Side-chain choices for a minibinder against a NusB/RsmB/TIM44 domain-containing protein

The site posed a problem of mixed chemistry: a largely helical surface where isoleucines and tyrosines lay close to lysines and glutamates. A binder had to cover the nonpolar side chains while leaving the charged groups either a partner or access to water. The target was a NusB/RsmB/TIM44 domain-containing protein from Acholeplasmataceae, possibly a single domain of it, and the binder was a 76-residue minibinder. All structures and outcomes described here came from computational prediction and evaluation of the interface, not from measurement.

Target sequence: MEDKIARIKAMIYLYNADINNELDLDAKFIKEKCNDKLAYSIIIGTLMKLDSIDFLINKYITNYSLNRLNYVTRSIVRSATYELIYTDAKPEVVINTALDLCHEYTELEHGESSRLVNSLLDRIYKETKDGRS

Starting binder sequence: MSEEVERRFRDLIDRFMDEYPEMVGSEGDYDFAYIAFQLKVRKKFSNLSEEERRELLDRYEGRFRERFEEILRRKQ

In silico complex, binder last:
Amino acid sequence: MEDKIARIKAMIYLYNADINNELDLDAKFIKEKCNDKLAYSIIIGTLMKLDSIDFLINKYITNYSLNRLNYVTRSIVRSATYELIYTDAKPEVVINTALDLCHEYTELEHGESSRLVNSLLDRIYKETKDGRS
Amino acid sequence: MSEEVERRFRDLIDRFMDEYPEMVGSEGDYDFAYIAFQLKVRKKFSNLSEEERRELLDRYEGRFRERFEEILRRKQ
């Protein structure tokens, strides 16, 4: 529950920054807006690695591009990719939480975003961290 | 806007705050909570137009803030 709340806060921050074209890294500003340590680390890490994260998403997304994802789904995939690649978080926890967030915050129909997100995150993890480390 | 829709909207505020009390740790959490709620509204009231959802959000933000502040006070 607490880790899920942190991931929700990270998703919301990144979503709001994205829709306002404010995805710049400003650690002092972020610290003032976010007191949750896990959320803060996910936000900072995602923004610090944003170009690398977006490259991986575009590399493995099928028949889409990152910019065609809705803003909520994009934020979910960005923060989950950060955790899968750059942290020791358990991949099944990260992916399952991302699917829950898609269901709770963006999906209007039966599992379409969830299936895309599951396939994408699984490929990113297997082709980058699991397959080479 | 029908009375049933407005009742459902007020109920959604109350259920959201009951489900996510951990979102409320300080005054700085208000924007996180409100944006998360707006996303829930977009989903739960998807049969309404964007303008209709905005009208409900504007009308009932005072209720949302009141609930947020009540939870925050209980933690102090």

In the starting model, the binder's second helix ran across target Ile12, Tyr15 and Tyr105, while the loop before it lay against target Ile5 and Ile8. Every mutation below was in the binder. Each variant was built on and compared with the baseline, meaning the top-ranked design at that point.

1. Ile35Met changed a residue in the binder's second helix that rested against target Ile12, Tyr15 and Asn16. Predicted affinity fell, and the starting design remained the baseline. Methionine kept only the Ile12 contact. Binder Leu39 also reached target Ile12, and binder Glu22 met target Met1 and Ile5, but these additions did not compensate. The compact, branched isoleucine probably filled this patch better than a flexible, unbranched chain.

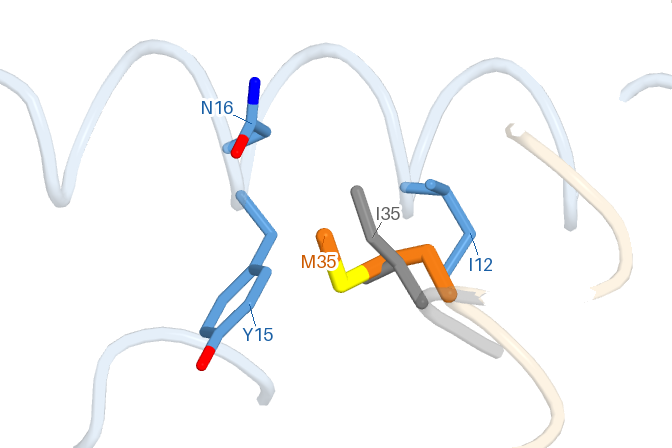
Ile35Met beside target Ile12, Tyr15 and Asn16, with the old side chain in gray, the new one in orange and target residues in blue. Dashes in these pictures mark polar contacts in a single prediction; the text goes by what most predictions agree on, which may be fewer bonds.

2. Lys43Tyr replaced a lysine, farther along the same helix, that donated a hydrogen bond to the backbone of target His103. The predicted effect was strongly negative, and the mutation was dropped. Tyrosine lay against target Tyr105, Thr106 and Leu108 without making that bond, and binder Tyr20 lost touch with target Ile5 and Ile8. His103 sits near the end of a helix, where exposed carbonyls often favor a positively charged donor, so an aromatic ring was probably a poor exchange.

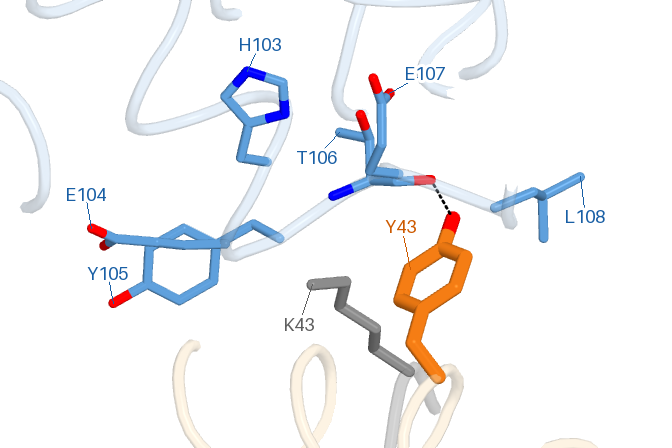
Lys43Tyr and the target stretch from His103 to Leu108.

3. Phe32Tyr added a hydroxyl to a second-helix ring nestled among target Lys9, Ile12, Tyr13, Lys33 and Cys34. Predicted affinity was essentially unchanged, so the baseline kept phenylalanine. Tyrosine gave up the Cys34 contact, retained the others and formed a hydrogen bond to the Lys33 backbone. The new bond may only have repaid the cost of taking the hydroxyl out of water.

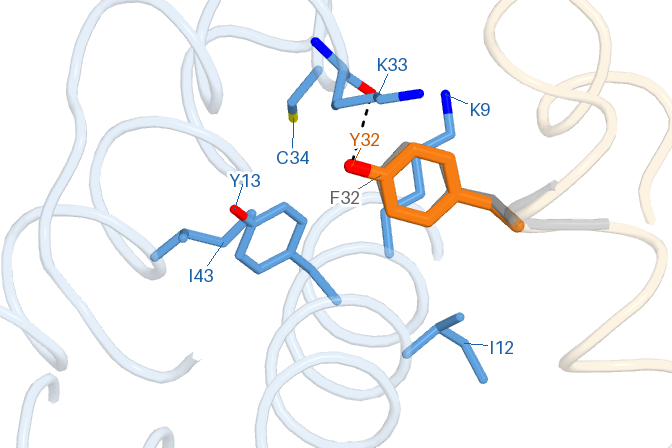
Phe32Tyr among target Lys9, Ile12, Tyr13, Lys33 and Cys34.

4. Glu22Lys/Asp29Ser/Arg42Tyr/Lys43Arg altered charged residues in the binder's loop and second helix. Glu22 had grazed target Ile5 and Lys9, Asp29 had formed a salt bridge with Lys9, and Arg42 and Lys43 had hydrogen-bonded to target Tyr15 and the His103 backbone, respectively. The variant ranked far lower and was discarded. No reliable binding arrangement emerged, so there were no new contacts to interpret. Removing acidic residues near target Lys9 was one plausible cost, but no single mutation could be blamed.

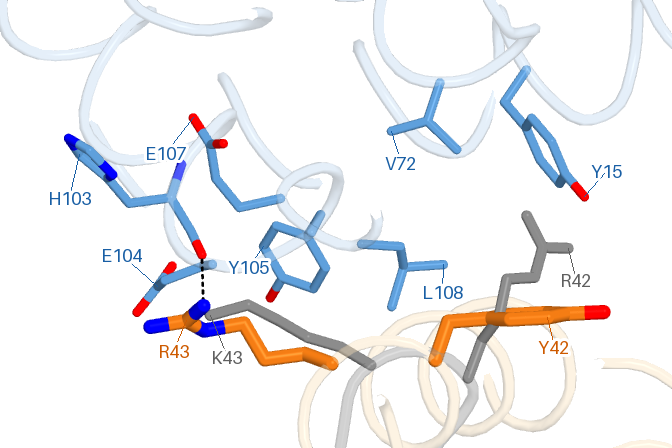
Lys43Arg and Arg42Tyr with target Tyr15, Val72, His103, Glu104 and Tyr105.

5. Ile35Phe/Lys40Arg/Arg42Gln/Lys43Thr reworked the second helix. Ile35 had covered target Ile12, Tyr15 and Asn16, Lys40 had leaned on target Tyr105, and Arg42 and Lys43 had supplied the hydrogen bonds to target Tyr15 and His103. Predicted affinity dropped sharply, and the set was rejected. The binder could not be placed on the target with any certainty. A bulky ring at 35 or shorter donors at 42 and 43 might have disturbed the fit, but their effects were not separable.

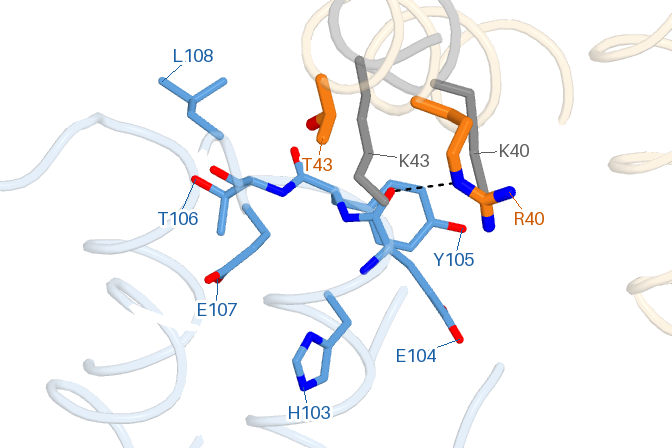
Lys43Thr and Lys40Arg beside target residues His103 through Leu108.

6. Leu39Val shortened a second-helix side chain that sat against target Tyr15, Val72 and Tyr105. This change was expected to reduce affinity and was not kept. Valine touched the same residues, and binder Lys40 added a contact with target Glu104, so the contacts alone did not explain the loss. Valine may have filled the hydrophobic space less snugly, and its branching next to the backbone also makes it a poorer helix former than leucine.

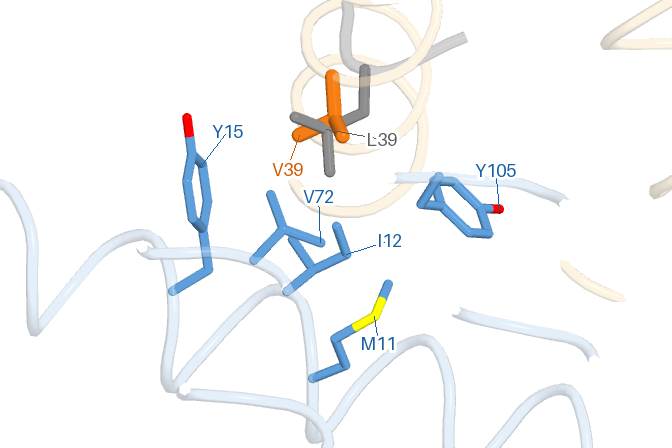
Leu39Val with target Met11, Ile12, Tyr15, Val72 and Tyr105.

7. Ala36Arg put a long, charged side chain where a methyl group on the second helix had touched target Ile12. The predicted effect was large and negative, leaving the baseline as it was. Arginine reached target Ile8, Ile12 and Tyr105 and hydrogen-bonded to the tyrosine, while binder Tyr20 lost its contacts with target Ile5 and Ile8. Fitting a bulky positive group among these largely nonpolar residues probably cost more than the added contacts returned.

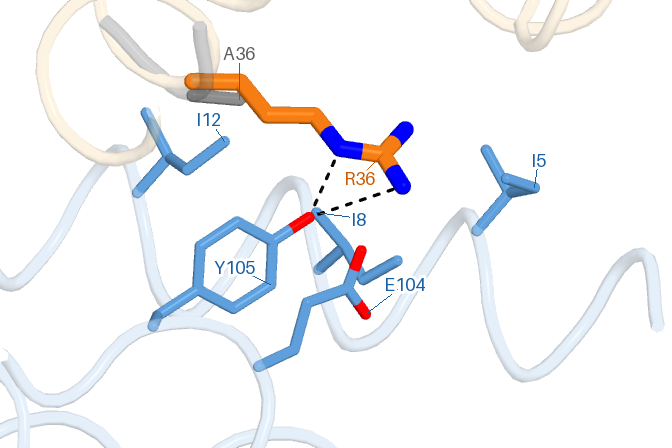
Ala36Arg near target Ile5, Ile8, Ile12, Glu104 and Tyr105.

8. Lys40Ile removed the charge from a second-helix residue that leaned on target Tyr105. Predicted affinity rose, and this variant became the baseline. Isoleucine contacted the same tyrosine and gained no new partner. The likely explanation was the quality of that contact: a fully nonpolar side chain could cover the ring without drawing a charged amine toward the interface.

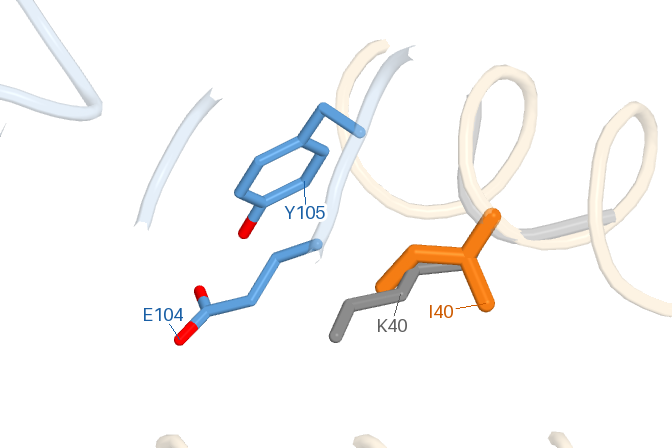
Lys40Ile next to target Glu104 and Tyr105.

9. Ala36Val enlarged the alanine, which in the new baseline touched both target Ile12 and Tyr105. The variant ranked much lower, and alanine stayed. Valine had the same partners, but binder Tyr20 lost its hydrogen bond to target Glu104, and binder Met23 traded contact with target Lys9 for Ile5. Branching so near the backbone may have crowded a tight spot and nudged the binder out of position.

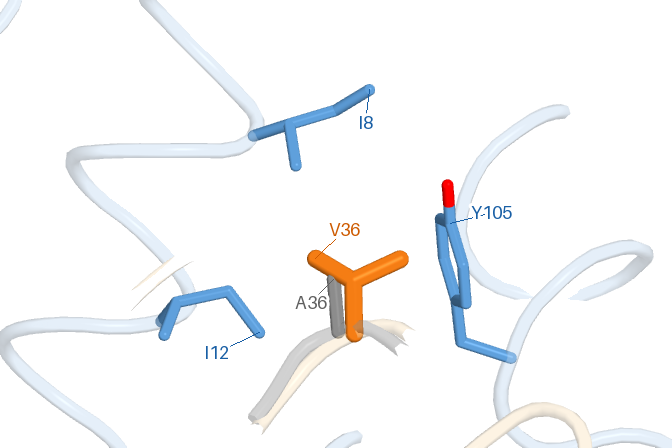
Ala36Val with target Ile8, Ile12 and Tyr105.

10. Glu22Ile made a binder loop residue hydrophobic where the glutamate now lay against target Met1 and Ile5. The predicted effect was negative, so it was not carried forward. Isoleucine contacted target Glu2 and Ile5. Binder Asp31 regained a salt bridge with target Lys33 that the starting model had shown, while binder Met23 lost contact with target Lys9. These shifts offered no clear explanation, though a rigid nonpolar side chain may have suited this peripheral loop poorly.

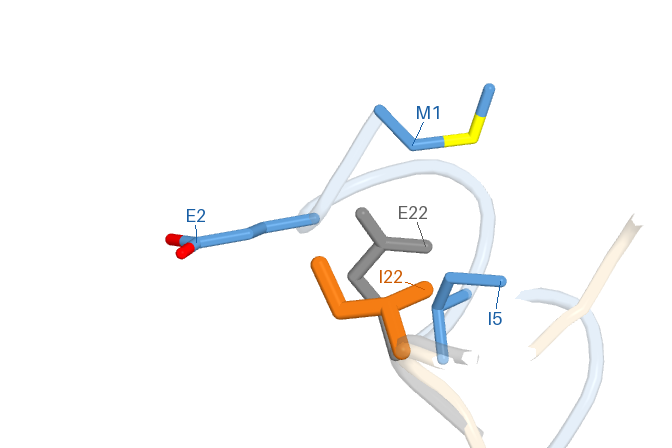
Glu22Ile beside target Met1, Glu2 and Ile5.

11. Phe16Tyr added a hydroxyl to a residue in the binder's first helix that had no consistent contact with the target. The mutation was expected to enhance affinity, and it joined Lys40Ile in the baseline. Tyrosine only brushed target Tyr105, and binder Met23 picked up a contact with target Ile5. Such small differences left the cause uncertain, and the benefit may have come indirectly from how the binder settled on the site.

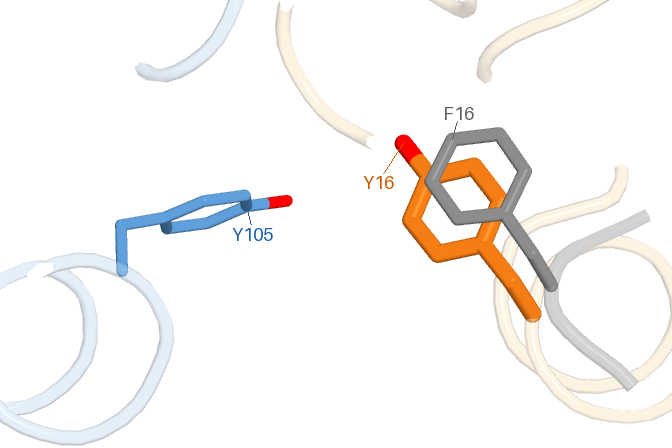
Phe16Tyr and target Tyr105.

12. Asp29Ser/Asp31Gln/Phe32Tyr/Ala36Leu changed the first turns of the second helix. Asp29 had paired with target Lys9, Asp31 had only glancing contact with target Lys33, Phe32 had occupied the pocket around target Tyr13, and Ala36 had touched target Ile12 and Tyr105. Predicted affinity fell steeply, and none of the set was retained. The modelling produced no dependable placement of the binder. Since Phe32Tyr had been neutral alone, the loss of acidic groups and the bulk of leucine were likelier causes, although neither was isolated.

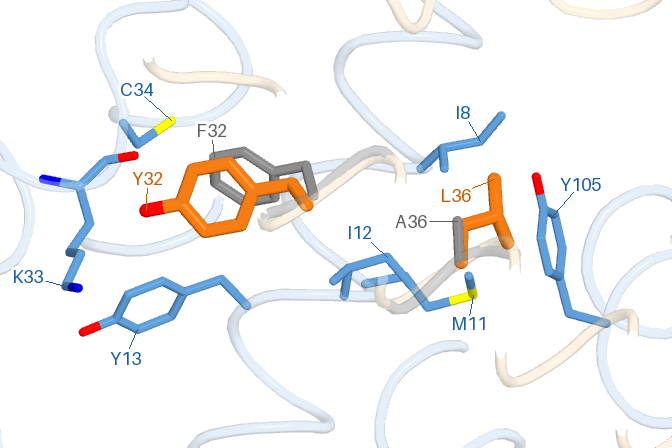
Phe32Tyr and Ala36Leu laid onto the earlier design's pose, with target Ile8, Ile12, Tyr13, Lys33, Cys34 and Tyr105.

13. Ala36Gln placed an uncharged polar side chain at the alanine's spot against target Ile12 and Tyr105. It ranked about level with the baseline, which kept alanine. Glutamine added contact with target Ile8 and a hydrogen bond to Tyr105. Meanwhile, binder Tyr20 and Arg42 lost their hydrogen bonds to target Glu104 and Tyr15, and binder Met23 left target Ile8, so gains and losses may have cancelled. Size alone evidently did not govern this position. Glutamine reached the same partners as arginine but was shorter and neutral, and it lacked valine's branch beside the backbone.

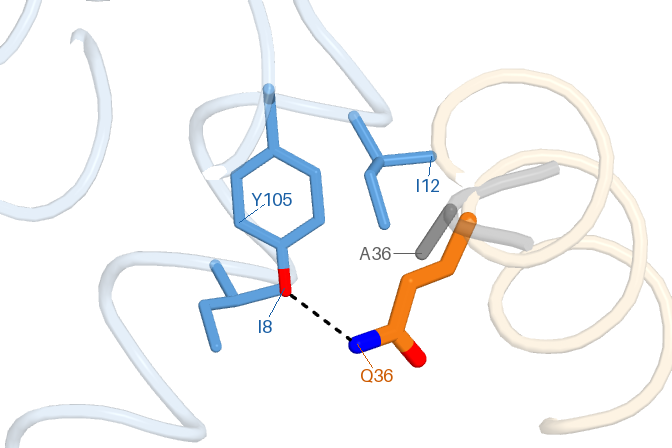
Ala36Gln alongside target Ile8, Ile12 and Tyr105.

14. Phe32Tyr was tried on the updated baseline, where phenylalanine still contacted target Lys9, Ile12, Tyr13, Lys33 and Cys34. The predicted effect was neutral, and the baseline did not change. As before, tyrosine exchanged the Cys34 contact for a hydrogen bond to the Lys33 backbone, suggesting that the pocket accepted either ring about equally.

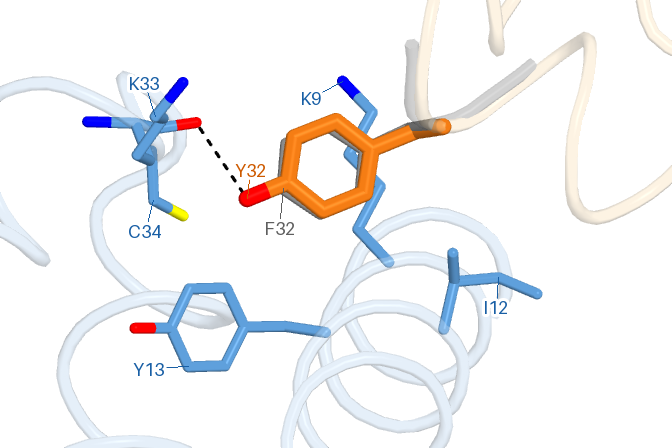
Phe32Tyr surrounded by target Lys9, Ile12, Tyr13, Lys33 and Cys34.

15. Glu19Lys/Glu22Gly/Phe32Tyr/Lys43Arg spanned the binder's first helix, loop and second helix. Glu19 had no regular partner on the target, Glu22 lay against target Met1 and Ile5, and Phe32 filled its usual pocket. Lys43 bonded to the target His103 backbone and touched target Glu107 and Leu108. The variant ranked higher and became the baseline with all of its mutations. Lys19 and Arg43 both formed salt bridges with target Glu104, which binder Ile40 now touched as well. Arg43 kept the lysine's contacts and added a hydrogen bond to the Glu104 backbone. Gly22 only skimmed target Ile5 and Lys9, and Tyr32 again bonded to the target Lys33 backbone. Better charge pairing around Glu104 was a plausible reason, but no individual mutation could be credited, and Lys43Arg had also been part of the much lower-ranked variant 4.

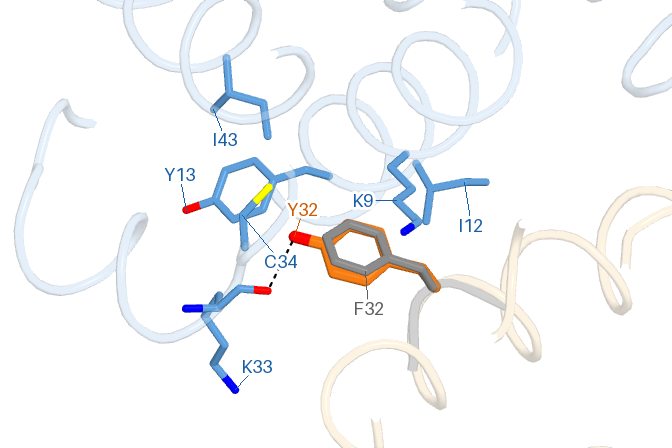
Phe32Tyr, one of this variant's mutations, with target Lys9, Ile12, Tyr13, Lys33, Cys34 and Ile43.

16. Tyr32Phe removed the hydroxyl that bonded to the target Lys33 backbone from the ring contacting target Lys9, Ile12, Tyr13 and Lys33. Predicted affinity held steady, and tyrosine remained in the baseline. Phenylalanine lost the hydrogen bond and recovered the contact with target Cys34. This reversal indicated that the gain in variant 15 came from somewhere among its other mutations.

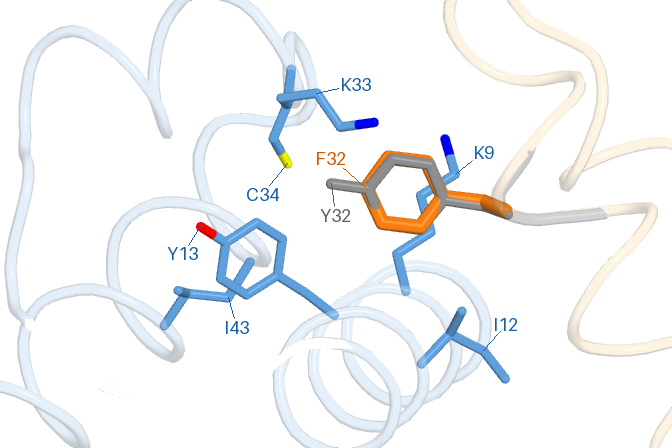
Tyr32Phe with target Lys9, Ile12, Tyr13, Lys33, Cys34 and Ile43.

17. Leu39Val was applied to this baseline, in which leucine still sat against target Tyr15, Val72 and Tyr105. The variant ranked lower, and leucine was retained. Valine again kept the same partners, while binder Arg43 added a contact with target Thr106. A loss in both backgrounds supported the inference that leucine's reach or helix preference mattered here.

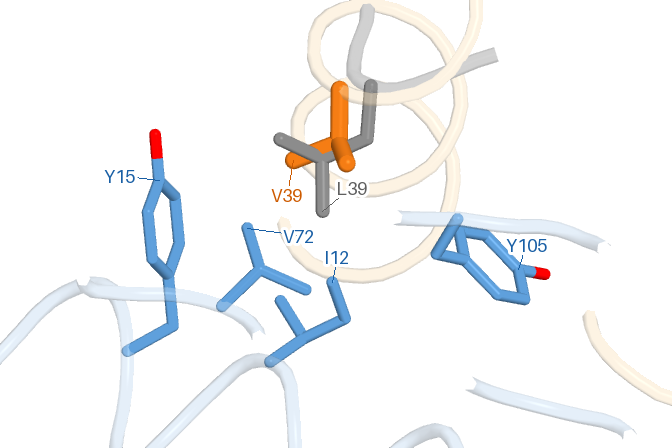
Leu39Val against target Ile12, Tyr15, Val72 and Tyr105.

The best design overall was variant 15, which carried Phe16Tyr/Glu19Lys/Glu22Gly/Phe32Tyr/Lys40Ile/Lys43Arg relative to the start. It ranked far higher than the starting design, and its interface was predicted with confidence.

Final binder sequence: MSEEVERRFRDLIDRYMDKYPGMVGSEGDYDYAYIAFQLIVRRKFSNLSEEERRELLDRYEGRFRERFEEILRRKQ

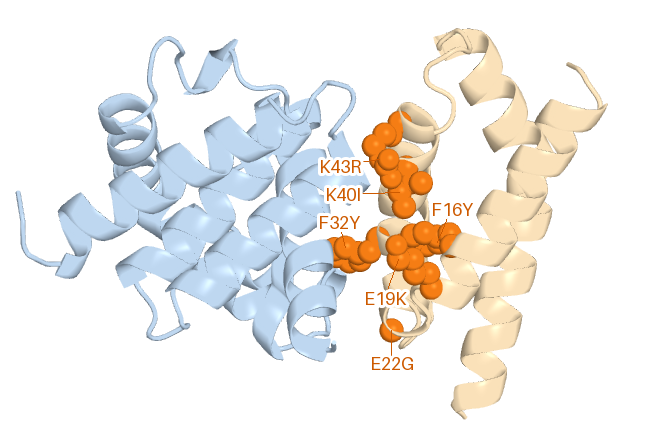
The whole final complex, with the target in pale blue, the binder in pale orange and the side chains that differ from the start as orange spheres.

The predictions favored a closely fitted hydrophobic face on the binder's second helix. That meant phenylalanine or tyrosine at 32 in the pocket around target Tyr13, isoleucine at 35 over target Ile12 and Tyr15, leucine at 39 against target Tyr15, Val72 and Tyr105, and isoleucine in preference to lysine at 40, beside target Tyr105. Alanine suited position 36, where glutamine was also tolerated. Tyrosine was favored over phenylalanine at binder position 16, for reasons that remained unclear.

Around this face, the top model matched the target's polar groups. Binder Lys19 and Arg43 paired with target Glu104, Arg43 also bonded to the nearby target backbone, and binder Asp29 paired with target Lys9. In the binder's loop, Tyr20 and Met23 covered target Ile8, Tyr20 hydrogen-bonded to target Glu104, and Ser26 bonded to target Asn35. The separate contributions of these residues were not established.

The predictions argued most strongly against valine or arginine at binder position 36 and tyrosine at 43, and also against methionine at 35, valine at 39 and isoleucine at 22. Combinations that stripped out several of the binder's polar contacts or acidic groups while adding bulk fared very poorly. Added contacts often brought no predicted benefit, and side-chain shape and charge appeared to be the better guides on this target.